# Redesigning a minibinder against human C11orf68

The starting design is an 80-residue minibinder that meets human UPF0696 protein C11orf68 with a helix and a strand. All structures and binding changes here come from a computational model, not from experiment.

Target sequence: EDGFTAEHLAAEAMAADMDPWLVFDARTTPATELDAWLAKYPPSQVTRYGDPGSPNSEPVGWIAVYGQGYSPNSGDVQGLQAAWEALQTSGRPITPGTLRQLAITHHVLSGKWLMHLAPGFKLDHAWAGIARAVVEGQLQVAKVSPRAKEGGRQVICVYTDDFTDRLGVLEADSAIRAAGIKCLLTYKPDVYTYLGIYRANRWHLCPTLYESRFQLGGSARGSRVLDRANNVELT

Starting binder: SETIEVTVTEETSPEEVAEEIVKALEEGAEKVRLTAYGREAIERALEAIIIVAKRLGYRITVTIEKEDGKTIYTISLEKE

Co-folded model of the target and the binder:
């Protein structure tokens, strides 16, 4: 149990969500402008709070690309949270199936593939590949954290619209691999984030549903995807 | 045959399908193919697969395909 760590991570996430975002929105911006935008705002150089010499003078919470087909729909988050509180006081068991059913009932179905990379060329190259895949329609929406003052790894989040649609989640993994990404990916449904359930939680829930590992050698997906909780490999 | 076919519907018992799958694999089937159409049937097929995985106690591989609007889960005995 690392309650203080989970609380600090939640506070940092809320702050980033509330600060301005740098957005390339393919629904309103021609695809031909993407390369210039990527050159202007490489994630290894965009600073969280607008440091001198960075391309941004104001705080940036996230850098994001929205695809042509992106339609924001967070579902019934308030109903989800209310049902979660009622469930906790009901005495009924809380399991991964419980969370899945709450997400389905309240239509809070989005989730994300995550990758962590150090600042520099590799991060910027990976982000550019992901951003192009979003604009070209292979992925729907992605975001990357800006550079923190103290350094450390940055995160790229690649969203899918339904974590219960395993084929759709695998297709997103394949599109990420097609963009040349070879690092470890982990998949987390947004329902855990909205309920404040992180790795260290009192119910021993695992917010990471899948791990994707790059696989050289001709497989259609380019990776092996493991559902560790159920010991099932998805292909 | 080496491949056993199971159609999963919104009326299917995941527990009974899981029993059928485990029996087929124990009797030498190399693959079991579950076909499901619609969210409820897909959820029942998934539940059955999870029951099979728990019952067998070792990692199984599930291939997921979509064909004519149907979701096809193919279970193989190949281990990591």
């Amino acid at each position: 149990e690392d309650g203080f760590t989970a609380e600090h991570l939640a506070a940092e996430a809320m702050a980033a969500d509330m600060d301005p975002w740098l957005v390339f929105d393919a629904r309103t911006t021609p695809a031909t402008e993407l390369d210039a935008w990527l050159a202007k705002y490489p994630p290894s150089q965009v600073t969280r709070y607008g440091d001198p010499g960075s391309p941004n003078s104001e705080p940036v919470g996230w850098i994001a690309v929205y695809g042509q087909g992106y339609s924001p729909n967070s579902g019934d988050v308030q109903g989800l949270q209310a049902a979660w509180e009622a469930l906790q006081t009901s005495g009924r068991p809380i399991t991964p199936g419980t969370l899945r059913q709450l997400a389905i009932t309240h239509h809070v179905l989005s989730g994300k593939w995550l990758m962590h990379l150090a600042p520099g060329f590799k991060l910027d190259h990976a982000w550019a590949g992901i951003a192009r895949a979003v604009v070209e329609g292979q992925l729907q929406v992605a975001k990357v954290s800006p550079r923190a003052k103290e350094g450390g790894r940055q995160v790229i989040c690649v969203y899918t619209d339904d974590f219960t649609d395993r084929l759709g989640v695998l297709e997103a993994d394949s599109a990420i691999r097609a963009a040349g990404i070879k690092c470890l990916l982990t998949y987390k449904p947004d329902v855990y984030t909205y309920l404040g359930i992180y790795r260290a939680n009192r119910w021993h829930l695992c917010p990471t549903l899948y791990e994707s590992r790059f696989q050289l050698g001709g497989s259609a997906r380019g990776s092996r995807v493991l559902d560790r909780a159920n010991n099932v490999e998805l292909t | 045959s080496e491949t056993i076919e199971v159609t999963v519907t919104e009326e299917t018992s995941p527990e009974e399908v899981a029993e059928e799958i485990v029996k087929a694999l124990e009797e030498g089937a190399e693959k079991v193919r579950l076909t499901a159409y619609g969210r409820e049937a897909i959820e029942r097929a998934l539940e059955a697969i999870i029951i099979v995985a728990k019952r067998l106690g070792y990692r199984i591989t599930v291939t997921i395909e979509k064909e004519d609007g149907k979701t096809i889960y193919t279970i193989s005995l190949e281990k990591e």

The binder's third strand pairs with a target strand, the backbones of I60, V62 and I64 hydrogen-bonding to target E233 and T235. On the binder's second helix, R39 and E43 form salt bridges with target D162 and R100 respectively, while L46 rests against target R166 and I50 against N230.

## 1. T71V

Binder T71, on the fourth strand, has no lasting contact with the target. With valine there, predicted binding is weaker, and the starting design is kept. The mutant cannot be placed reliably, and contacts do not explain the loss.

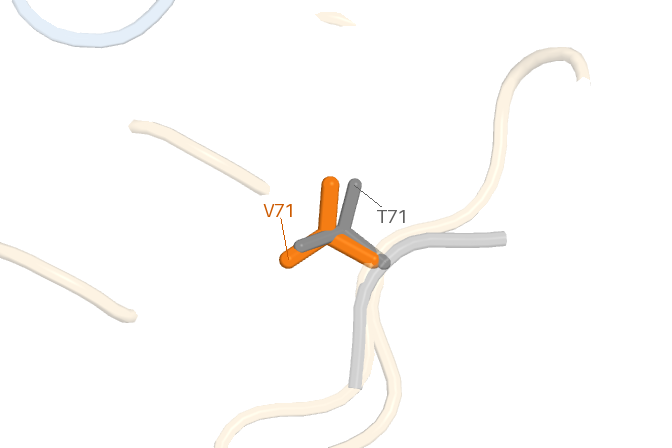
T71V, with the old side chain gray and the new one orange; target residues, blue in close-ups, are too distant to appear. These views use one predicted model apiece and draw its polar contacts as dashes; the text goes by what most predictions agree on, which may be fewer bonds.

## 2. I50F

This mutation puts an aromatic ring on the second helix, where I50 touches only target N230. The modelled interface improves greatly, making this the best design so far.

F50 reaches target R166, D227, N230 and V232, so the ring probably fills space that isoleucine leaves open. Binder R39 also picks up target L167 and a salt bridge with E171.

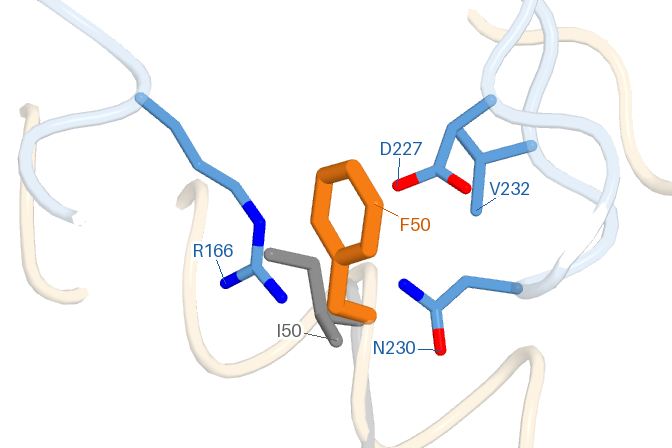
I50F beside target R166, D227, N230 and V232.

## 3. R39Y

Tyrosine replaces the helix arginine that now lies against target L167 and pairs with E171. The predicted effect is strongly negative, so R39 stays. No dependable pose emerges, but a neutral ring presumably cannot replace a positive charge near the target's acidic residues.

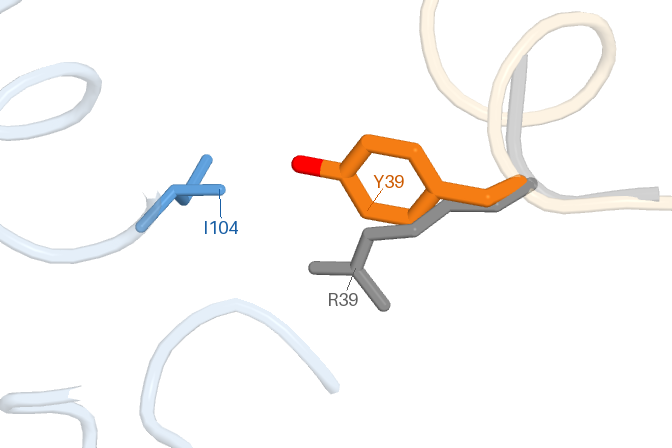
R39Y with target I104.

## 4. L46M and F50L

Two helix residues change: L46, which touches target R166 and L167, and F50, which spans R166, D227, N230 and V232. This variant is expected to be a weaker binder and is dropped.

M46 contacts target R166 and L234, while L50 keeps only R166 and N230. Losing the ring's reach is a plausible cause, though methionine may contribute.

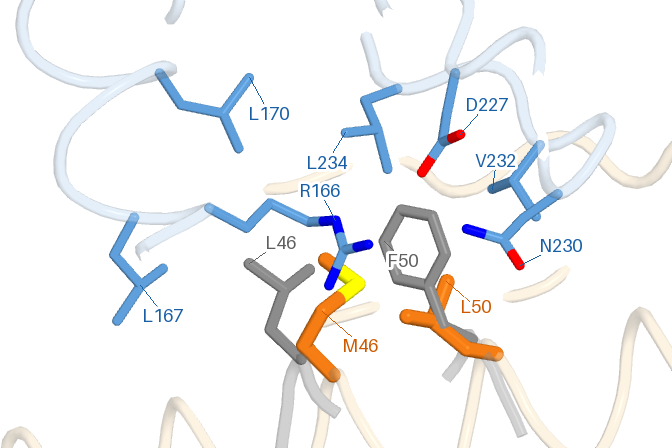
L46M and F50L among target R166, L167, D227, N230, V232 and L234.

## 5. F50I, I60F and V62I

Binder F50 returns to isoleucine, alongside mutations in the paired strand, where I60 touches target V232 and V62 touches L234. Predicted binding is much weaker, and none is kept. The pose is uncertain; removing F50 may account for the loss, so the strand mutations cannot be judged separately.

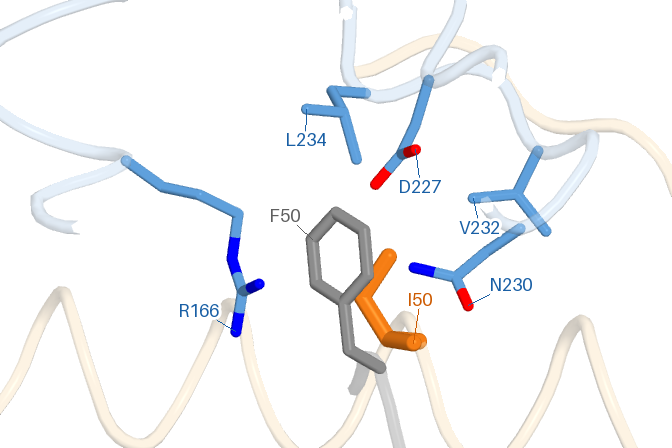
F50I near target R166, D227, N230, V232 and L234.

## 6. F50I, K54Y and T61V

The same reversion comes with mutations at helix residue K54, which has no steady partner, and strand residue T61, which grazes target E233 and T235. The modelled interface deteriorates sharply, and the set is discarded. With no trustworthy pose to inspect, the missing ring is again only a suspect.

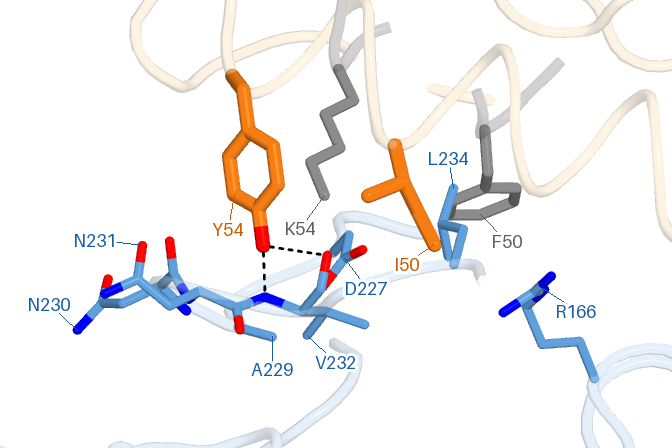
F50I and K54Y with target R166, D227, A229, N230, N231 and V232.

## 7. F50I, K66L and E67R

Here F50I accompanies mutations at third-strand K66 and E67, neither in steady contact in the best design so far. The combination is predicted to be very harmful, so the round 2 design stands. The binder's placement is unresolved, and the reversion shared by these three rounds is the simplest explanation.

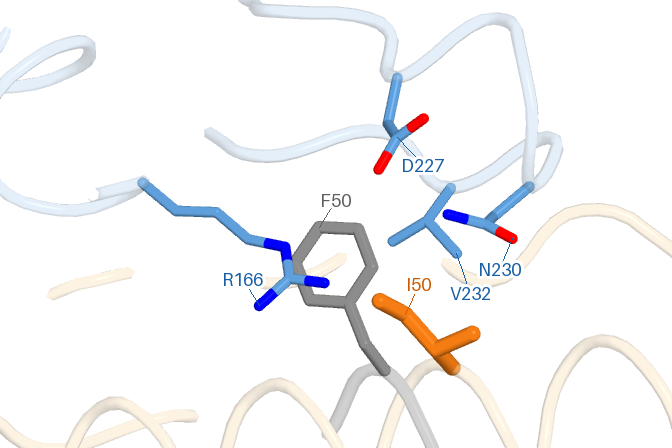
F50I facing target R166, D227, N230 and V232.

## 8. L46W, F50I and V52A

F50I now joins two other helix mutations: tryptophan for L46, which lies on target R166 and L167, and alanine for V52, which makes no steady contact. Predicted binding is stronger, and all three are carried forward.

The binder shifts. W46 sits against target R166 and L234, I50 touches only N230, and A52 stays out of contact. Binder R39 returns to target D162 and T164, and E43 to R100. A large aromatic at 46 may compensate for losing one at 50, although no variant isolates L46W.

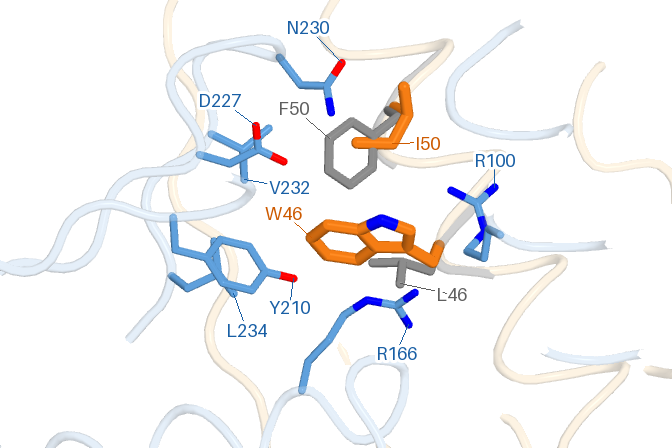
L46W and F50I amid target R100, R166, Y210, N230 and L234.

## 9. R59K and E78K

Two binder loop residues become lysine. R59 lies against target L226 and hydrogen-bonds to N231; E78 pairs with target R224 but sits near the like-charged E233. The predicted effect is negative, and both are rejected.

K78 gains a salt bridge with target E233, but K59 has no steady partner. The new pair apparently does not repay the contacts given up.

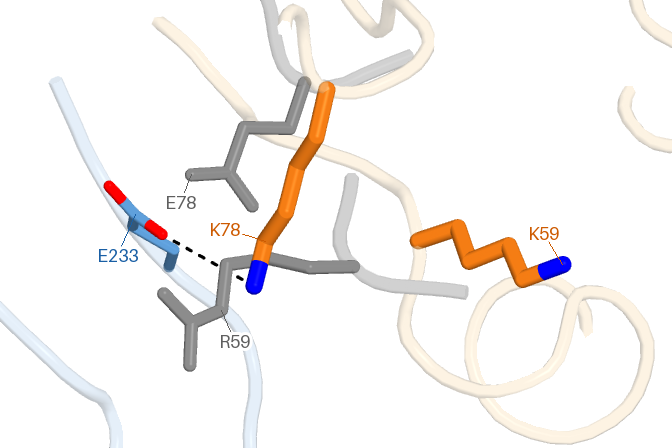
R59K and E78K with target E233.

## 10. E20R, T61V, E65R and K66R

Binder E20, on the first helix, and E65, on the third strand, lack steady contacts. T61 brushes target E233 and T235, and K66 brushes L167. Together the mutations are predicted to be slightly helpful, giving a new best design so far.

R66 forms a salt bridge with target D165 and leans on L167, and V61 settles against E233. R65 only skims the target, and R20 has no partner. The contacts at 61 and 66 could explain the small gain, but the four effects are not separated.

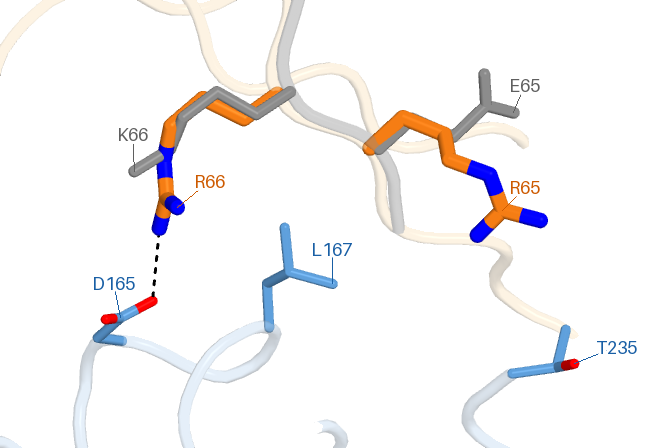
K66R and E65R beside target D165, L167 and T235.

## 11. Y58H, R65E and E78K

Binder loop residue Y58 lightly touches target N231, R65 skims L167 and T235, and E78 pairs with R224. With all three mutated, the modelled interface deteriorates, so none is retained.

H58 hydrogen-bonds to the backbone of target N231, E65 grazes L167, and K78 again trades R224 for E233. Both rounds containing E78K lose ground, which hints at a poor trade without proving it.

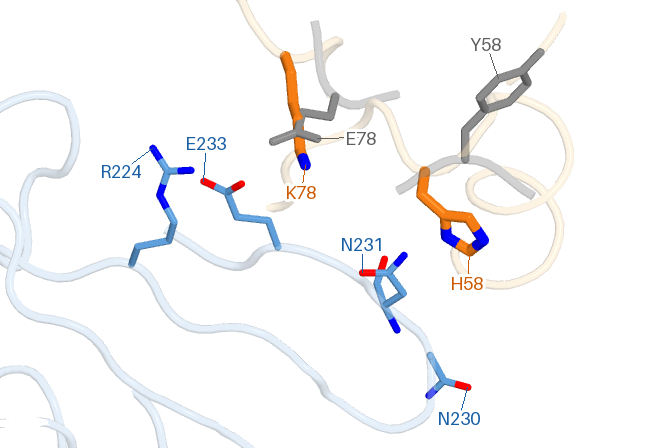
E78K and Y58H near target R224, N230, N231 and E233.

## 12. W46E

Glutamate replaces the helix tryptophan lying against target R166 and L234. The result is expected to be a much weaker binder, and W46 stays.

E46 forms a salt bridge with target R100 and still touches R166, but loses L234, while binder E43 loses its bridge to R166. This site seems to need broad nonpolar packing more than another charge pair.

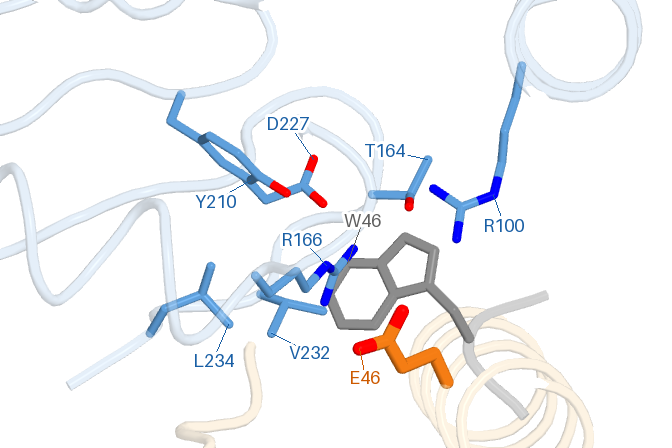
W46E among target R100, T164, R166, Y210 and L234.

## 13. V61R, R65E and E78T

Binder V61 rests on target E233, R65 is marginal to the interface, and E78 bridges to target R224. Predicted binding is essentially unchanged, and the round 10 design is kept.

R61 pairs with target E233 and touches T235, while E65 and T78 make only glancing contact. Binder E80 takes over the bridge to R224, perhaps offsetting the loss of E78.

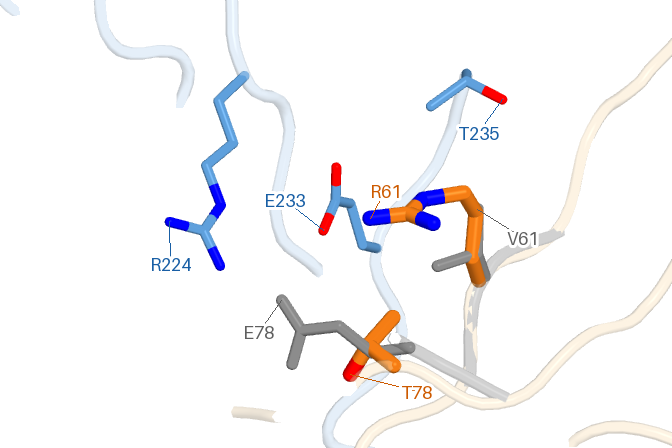
V61R and E78T with target R224, E233 and T235.

## 14. V61R

Arginine alone now replaces the strand valine that lies on target E233. The mutation is predicted to be harmful and is not adopted.

R61 again pairs with target E233, but binder I64 loses its backbone hydrogen bond to T235, even as V62 and T63 gain bonds there. Arginine may disturb the strand pairing in this background, a loss not seen with the accompanying mutations of round 13.

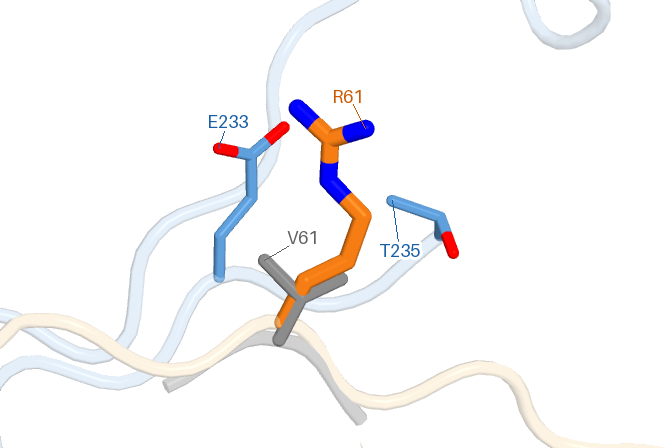
V61R beside target E233 and T235.

## What this target wants from a binder

The best design overall comes from round 10 and is expected to be a much stronger binder than the start, with a confidently modelled interface. It carries E20R, L46W, V52A, T61V, E65R and K66R.

Final binder: SETIEVTVTEETSPEEVAERIVKALEEGAEKVRLTAYGREAIERAWEAIIIAAKRLGYRIVVTIRREDGKTIYTISLEKE

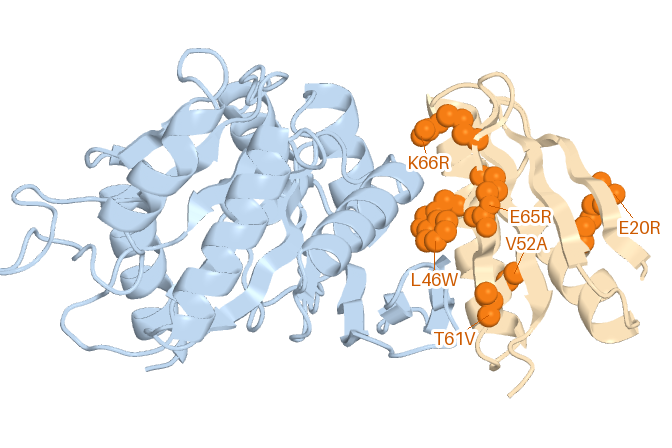
The final complex, with the target pale blue, the binder pale orange and side chains that differ from the start as orange spheres.

The predictions favor a binder strand with nonpolar I60, V62 and I64, its backbone paired to target N231, E233 and T235. Beside it, they favor a helix presenting a large aromatic toward target R166, either F50 or, in the final design, W46.

Around that core, the preferred design matches charges: binder R39 with target D162, E43 with R100 and R166, R66 with D165, and E78 with R224. Binder R59 adds contacts with target L226 and N231. Of these charged residues, only R39 is tested alone.

The predictions argue against leaving both 46 and 50 without an aromatic, putting an acid at 46, or swapping R39 for tyrosine. New salt bridges to target E233 bring no predicted gain in any variant tried, so an added charge pair should be weighed against the contacts it displaces.